# Mutational analysis of a nanobody against a MaoC family dehydratase

The target was a MaoC family dehydratase from an unclassified Chryseobacterium.

Target sequence: MIIINNFNEYKSLEGQVLGYSAWHLIDQDQIDRFANATLDNQWIHTDQEKAEREGPFKSTIAHGYLTLSLIPYLWKQIADVRNVKMEINYGIENLKFGEAVLVNSAVKLKATVKSVIDLRGTIKVIVEAQLLIKDRTKPAYIGDVIFLYHFL

Starting nanobody, numbered sequentially along the chain: QVQLQESGGGLVQAGGSLRLSCAASGRLFRYYPMGWFRQAPGKEREFVAAVSSDGGSTYYADSVKGRFTISRDNAKNTVFLQMNSLKPEDTAVYYCAGTLQPDEETDEKEYDYWGKGTQVTVSS

Backbone model:
């Protein structure tokens, strides 16, 4: 877990791959809770019997947006940004979903700092997020996540 | 970007000792686990030793356990391999490697940065 104390330390990481999170298992309970929270109860996510019988994966799959929603949790395993007055999840750009994440798959985040800019006291950071799936060669997605910071 | 450069290789008699060093560049060295691998002529590259980013955890291949010691000095951006009780079978090119993974790894495919290697030759 990389410690970042201020803008200058963050700026020094511009263009660098910071590393990976730990593996995170996505089980059916997590999928079902996300389905309930988002009102997306499509059978490919929640109906194990139908997904096995009729689905293209012979398994339920995680929502693409569930896997995306894990970014704040996984990012904090890679980077510890300190001395922060305010932190905002500002946006996502250029994100494309690839491989489906089957139930009971493990995923991990690979993070690269692409850009660190001081916008008159607001620090805008672009992190390339690539979500890897254990034992698969293609990622679940690659995209840009935008954080805003105010340092103390 | 981590750049790695090994040193300390050479010719040594069986039963002797040798200390390899790996100089790393970059601010992020202290955050990455490091390892040593080796490749004998005509063989696949094999795992030797690994050390966690803080130096607190180590792991060794069975063939070197008890004879080799991996360590690191994060203040000097350096990884070491102390090789004692050397055998002719230890003759190889030794590679320092770094991983972006959070924990030390034994599989070379999990390593992202590689040195150019240093030759160790153990004569009988």
């Amino acid at each position: 877990m990389i410690i970042i104390n201020n803008f200058n330390e963050y700026k020094s990481l511009e263009g660098q791959v910071l590393g990976y999170s730990a593996w995170h298992l996505i089980d059916q309970d997590q999928i079902d809770r996300f389905a309930n929270a988002t009102l997306d109860n499509q059978w490919i996510h929640t109906d194990q019997e139908k997904a096995e019988r009729e689905g293209p994966f012979k398994s339920t799959i995680a929502h693409g947006y569930l896997t995306l929603s894990l970014i704040p949790y996984l990012w904090k395993q890679i980077a510890d940004v300190r001395n922060v007055k305010m932190e905002i999840n500002y946006g996502i750009e250029n994100l494309k979903f690839g491989e489906a994440v089957l139930v009971n798959s493990a995923v991990k985040l690979k993070a690269t700092v692409k850009s660190v800019i001081d916008l008159r006291g607001t620090i805008k950071v672009i992190v390339e997020a690539q979500l890897l799936i254990k034992d698969r060669t293609k990622p679940a997605y690659i995209g840009d996540v935008i954080f805003l910071y105010h340092f103390l | 970007q981590v750049q790695l450069q090994e040193s300390g290789g050479g010719l040594v008699q069986a039963g002797g000792s040798l200390r390899l060093s790996c100089a790393a560049s970059g601010r992020l060295f202290r955050y990455y686990p490091m390892g040593w691998f080796r490749q004998a002529p005509g063989k696949e590259r094999e795992f030797v030793a690994a050390v966690s980013s803080d130096g607190g955890s180590t792991y060794y291949a069975d063939s070197v356990k008890g004879r080799f010691t991996i360590s690191r000095d994060n203040a000097k951006n350096t990884v070491f391999l102390q090789m004692n009780s050397l055998k002719p079978e230890d003759t190889a090119v030794y590679y320092c490697a770094g991983t972006l993974q959070p924990d030390e790894e034994t599989d070379e495919k999990e390593y992202d940065y590689w040195g150019k290697g240093t030759q160790v030759t153990v004569s009988s």

All structures and binding outcomes were computed, and none was tested experimentally.

## 1. Y31H+T99S

Given Y31H+T99S, binding was expected to diminish, and the starting design remained the parent, the best design so far. Binder Tyr31, in CDR1, had packed against target Ile2, whereas Thr99, in CDR3, had made no steady contact. The variant could not be placed on the target with confidence. The more polar histidine may have been a poorer partner for isoleucine, although the two mutations were not separated.

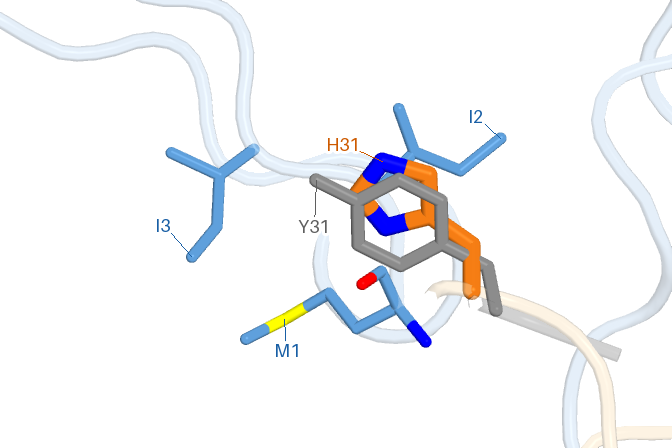
Y31H beside target Met1, Ile2 and Ile3, with the old side chain gray, the new one orange and target residues blue. Dashes in these pictures mark polar contacts in a single prediction; some don't hold up in repeat predictions, and the text doesn't count them.

## 2. Y32N+L100Y

The Y32N+L100Y variant fell far short of the parent in predicted binding and was discarded. Binder Tyr32 had hydrogen-bonded to the backbone of target Val17 and Leu18. Binder Leu100 had lain against target Val17, Gly19 and Tyr20, pairing its backbone with that of Tyr20. No reliable pose emerged for the variant. Asparagine may have been too short to reach the target strand, or tyrosine too bulky to lie along it.

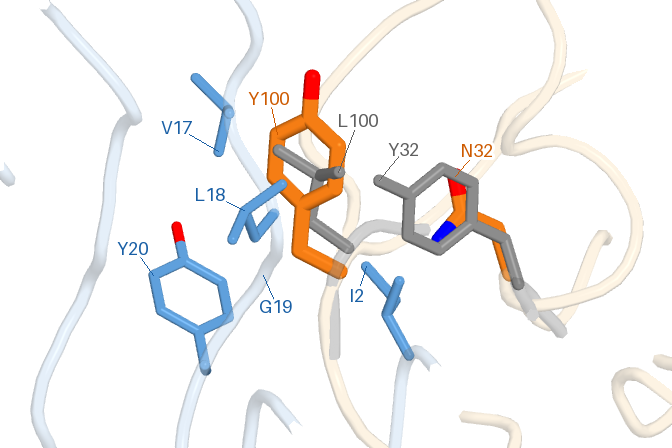
Y32N+L100Y with target Ile2 and Val17 to Tyr20.

## 3. Y31F+Q101M

The Y31F+Q101M variant was predicted to associate with the target more readily than the parent, and replaced it. Whereas binder Tyr31 had touched only target Ile2, Phe31 packed against Met1, Ile2 and Ile3 and formed a backbone hydrogen bond with Met1. Binder Met101 gave up the glutamine's hydrogen bond to target Lys108, but packed against that residue, Tyr20 and Ala22. Elsewhere, binder Glu110 gained a hydrogen bond to target Trp23. Both mutations removed polar groups, which plausibly suited these largely nonpolar patches, but neither could be credited alone.

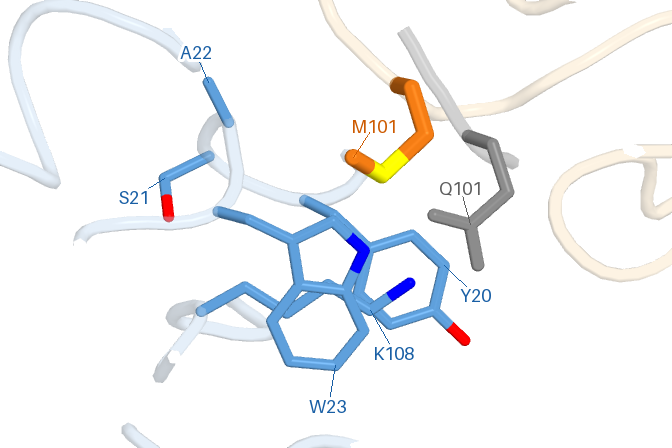
Q101M among target Tyr20, Ala22, Trp23 and Lys108.

## 4. E110I

With E110I, predicted binding dropped sharply, and the parent was kept. Glu110, in the binder's CDR3, had packed against and hydrogen-bonded to target Trp23 while forming a salt bridge with Lys108. The variant gave no dependable pose. Isoleucine offers neither a charge nor a side-chain hydrogen bond, so the result suggested that nonpolar packing alone was insufficient here.

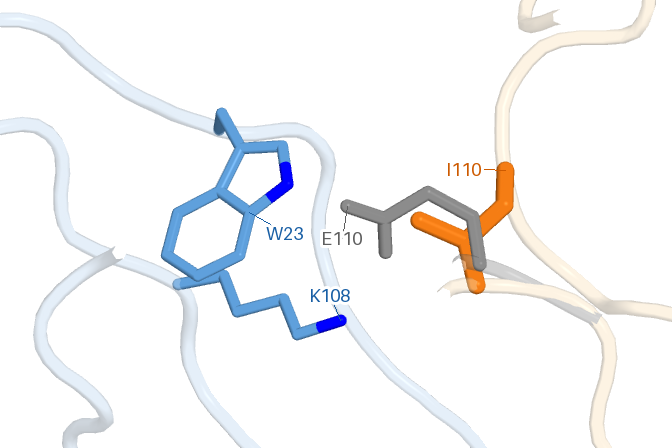
E110I, superimposed on the parent's pose, near target Trp23 and Lys108.

## 5. P102L

Grafting P102L onto the parent greatly loosened its modelled grip, and the mutation was dropped. Binder Pro102 had rested on Ser21 and Ala22 in a target loop; with leucine, the binding mode became uncertain. Proline is compact and restricts the backbone, so the larger, more flexible leucine may have crowded the site or unsettled CDR3.

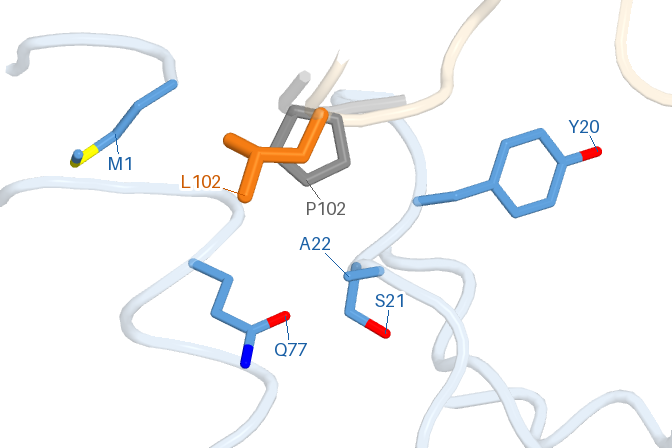
P102L near target Tyr20, Ser21, Ala22 and Gln77.

## 6. F31I+Y32L

Given F31I+Y32L, much weaker binding was expected, and the parent stood. Binder Phe31 had covered the target's first three residues, while Tyr32 had packed against target Ile2 and hydrogen-bonded to the Leu18 backbone. The variant could not be docked convincingly. Both replacements were hydrophobic, which pointed to a role for aromatic shape, the tyrosine hydroxyl or both.

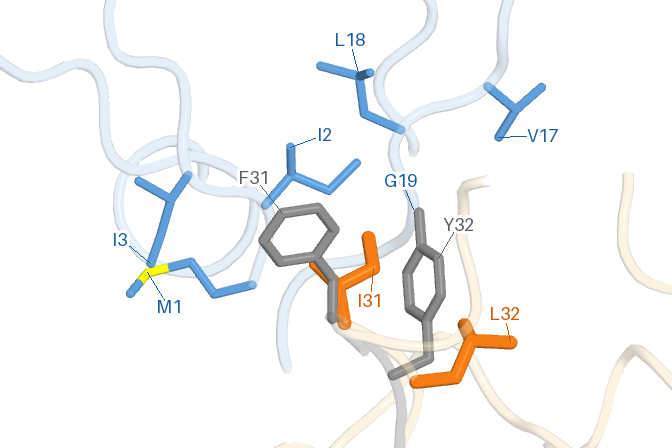
F31I+Y32L, superimposed on the parent's pose, with target Met1 to Ile3 and Val17 to Gly19.

## 7. D112G

The D112G variant substantially underperformed the parent in computed binding and was set aside. Binder Asp112, in CDR3, had only grazed target Tyr20, and glycine made no persistent contact. Binder Arg27 also lost its hydrogen bond to the backbone of target Ser12. The local contacts did not explain so large a loss; glycine may have loosened the conformation of CDR3.

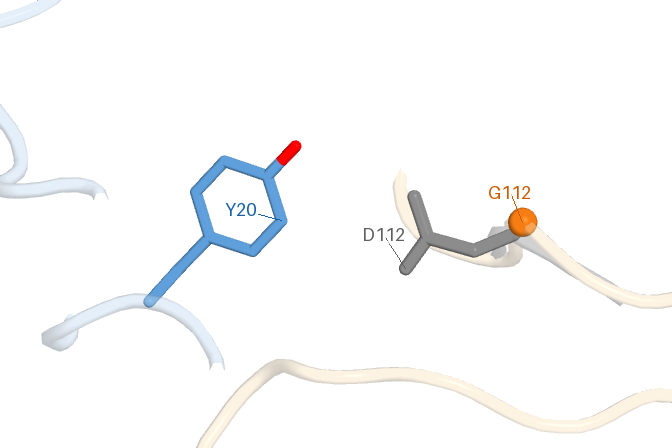
D112G beside target Tyr20.

## 8. L28A+Y32F

The L28A+Y32F variant was predicted to associate far less readily than the parent, which was retained. Binder Leu28, in CDR1, had packed against Leu13 in a target helix, and binder Tyr32 had bonded to the target's Leu18 backbone. No trustworthy pose was obtained. Alanine removed most of the leucine side chain, and phenylalanine kept the ring without its hydroxyl; either loss could have been responsible.

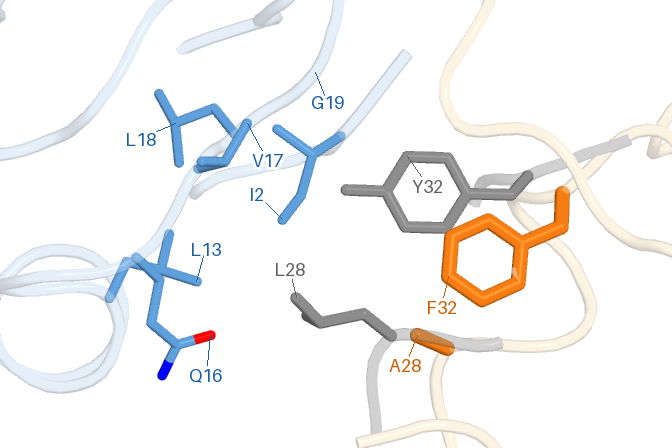
L28A+Y32F with target Ile2, Leu13, Val17 and Leu18.

## 9. M101S+P102V

With M101S+P102V, predicted binding went down, and neither mutation was kept. Binder Ser101 only brushed target Tyr20 and Lys108, where methionine had packed against both and against Ala22. Binder Val102 preserved the proline's contacts with target Ser21 and Ala22, reached Gln77 and Ile78, and formed a backbone hydrogen bond with Tyr20. These additions apparently did not offset the loss of methionine packing, proline rigidity or both.

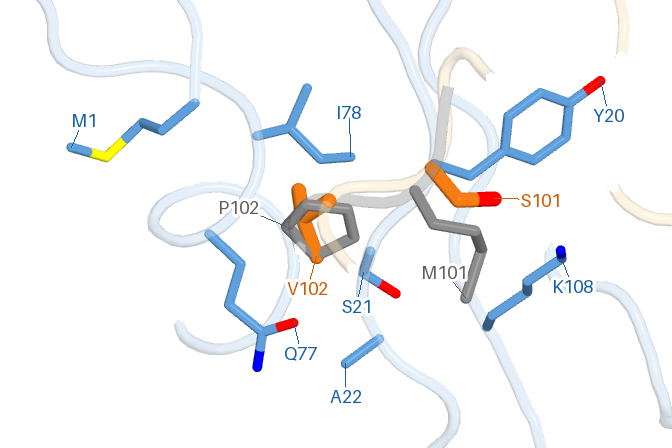
M101S+P102V among target Tyr20 to Ala22, Gln77, Ile78 and Lys108.

## 10. L28D+Y32W

Introducing L28D+Y32W severely weakened the modelled hold on the target, so the parent was unchanged. Binder Leu28 had contacted target Leu13, and binder Tyr32 had engaged Ile2 and Leu18, but the variant's placement was unresolved. Aspartate would have brought a charge to a hydrophobic contact, while tryptophan was probably unable to reproduce the geometry of the tyrosine hydrogen bond.

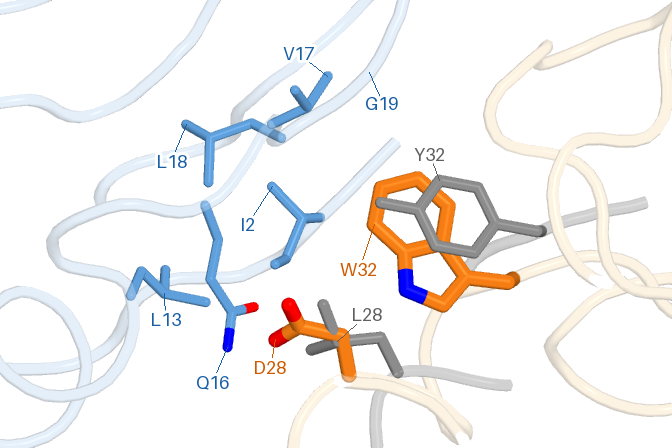
L28D+Y32W with target Ile2, Leu13 and Gln16 to Gly19.

## 11. E110W

Given E110W, binding was expected to be greatly diminished, and the mutation was rejected. No credible pose replaced the one in which binder Glu110 had engaged target Trp23 and Lys108. Tryptophan can in principle stack on an aromatic ring or a lysine, yet it fared poorly, as isoleucine had. This strengthened the inference that the carboxylate mattered.

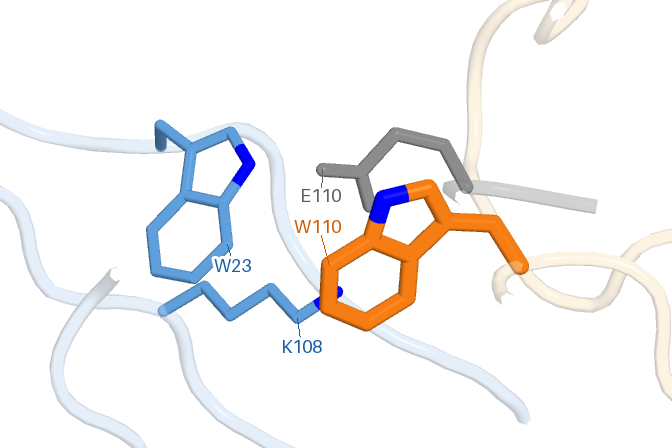
E110W near target Trp23 and Lys108.

## 12. Y32I+E110Y

Predicted binding of the Y32I+E110Y variant lagged far behind that of the parent, which again stood. The mutations removed the groups through which binder Tyr32 had bonded to target Leu18, and binder Glu110 to Trp23 and Lys108. The complex could not be modelled with confidence. Losing the glutamate had already been costly alone, so the contribution of Y32I remained unknown.

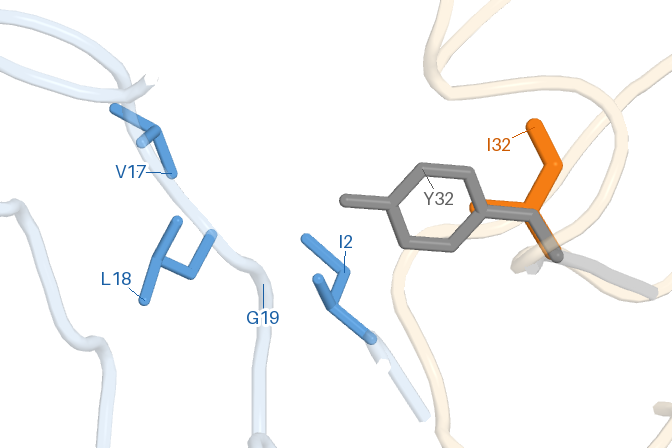
Y32I, superimposed on the parent's pose, near target Ile2 and Val17 to Gly19.

## 13. F31G+P102K

The F31G+P102K variant was computed to associate much less readily than the parent and was not carried forward. Glycine removed the binder ring that had covered target Met1 to Ile3, and lysine put a long, charged chain where proline had met target Ser21 and Ala22. No clear binding mode was found, consistent with lost packing or greater flexibility in either binder loop.

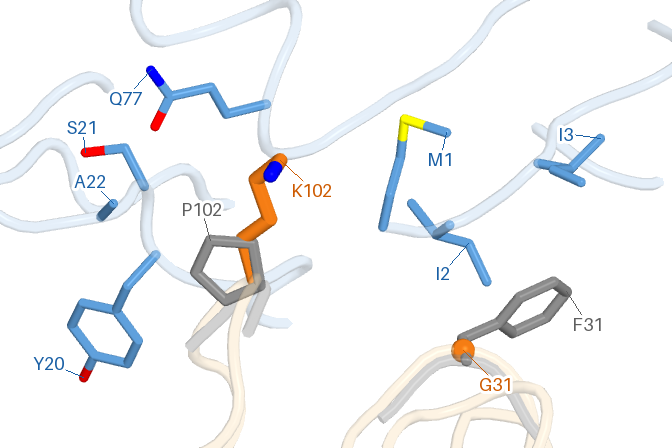
F31G+P102K with target Met1 to Ile3, Tyr20 to Ala22 and Gln77.

## 14. E104I

With E104I, predicted binding went up, and the variant became the parent. Neither glutamate nor isoleucine at this position in the binder's CDR3 made steady contact with the target, so the contacts did not account for the gain. An indirect effect on loop conformation or charge was possible.

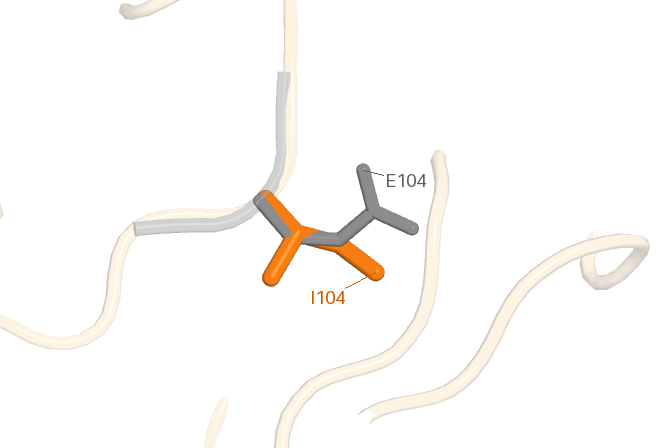
E104I, with no target residue close enough to be drawn.

## 15. R27K+L100M

Grafting R27K+L100M onto the parent tightened its modelled grip, and both mutations were kept. Binder Arg27, in CDR1, had packed against and hydrogen-bonded to target Ser12, whereas Lys27 made no lasting contact. Binder Met100 retained the leucine's packing against target Gly19 and Tyr20 and its backbone bond to Tyr20. It also reached Val17, which Leu100 had contacted in the starting design but not in the current parent. Flexible methionine may have fitted the strand better, although its effect was not isolated.

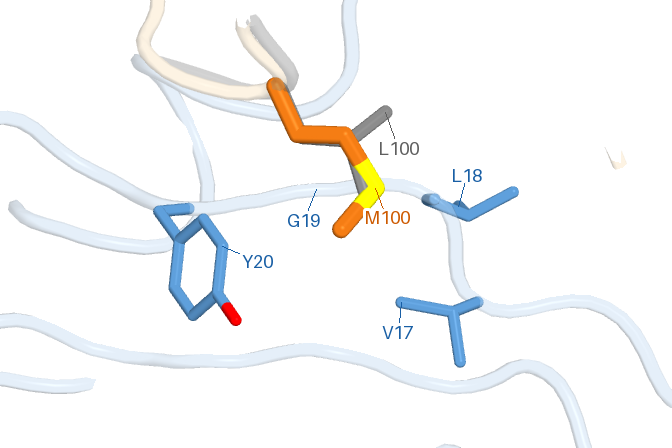
L100M along target Val17, Leu18, Gly19 and Tyr20.

## The resulting design and the target's preferences

The best design was that of round 15, carrying R27K+Y31F+L100M+Q101M+E104I. It was predicted to bind far better than the starting nanobody, with a confidently modelled interface.

Final sequence: QVQLQESGGGLVQAGGSLRLSCAASGKLFRFYPMGWFRQAPGKEREFVAAVSSDGGSTYYADSVKGRFTISRDNAKNTVFLQMNSLKPEDTAVYYCAGTMMPDIETDEKEYDYWGKGTQVTVSS

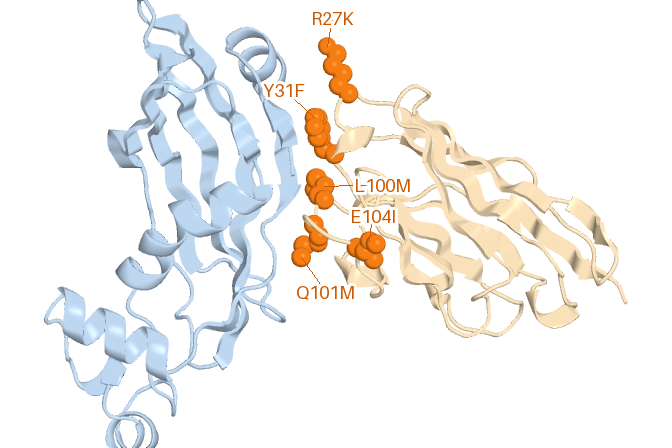
The final complex, with the target pale blue, the binder pale orange and side chains differing from the start as orange spheres.

In CDR1, the predictions favored hydrophobic coverage of the target's N-terminal region: leucine at binder position 28 against target Ile2 and Leu13, phenylalanine at 31 against Met1 to Ile3, and tyrosine at 32 bonded to the Leu18 backbone. These preferences were inferred only from paired mutations.

In CDR3, they favored flexible, nonpolar methionines at binder positions 100 and 101, the first along target Val17 to Tyr20 and the second against Tyr20, Ala22 and Lys108. Single mutations supported proline at 102, against target Ser21 and Ala22, and glutamate at 110, linking Trp23 and Lys108. Aspartate at 112 and isoleucine at 104 were also preferred despite little or no direct contact.

The predictions disfavored hydrophobic or aromatic replacements for binder Glu110, larger residues in place of Pro102, and glycine at 112. Variants that replaced Tyr32, or that put small or polar residues at binder positions 28, 31 or 101, were likewise all predicted to bind less well.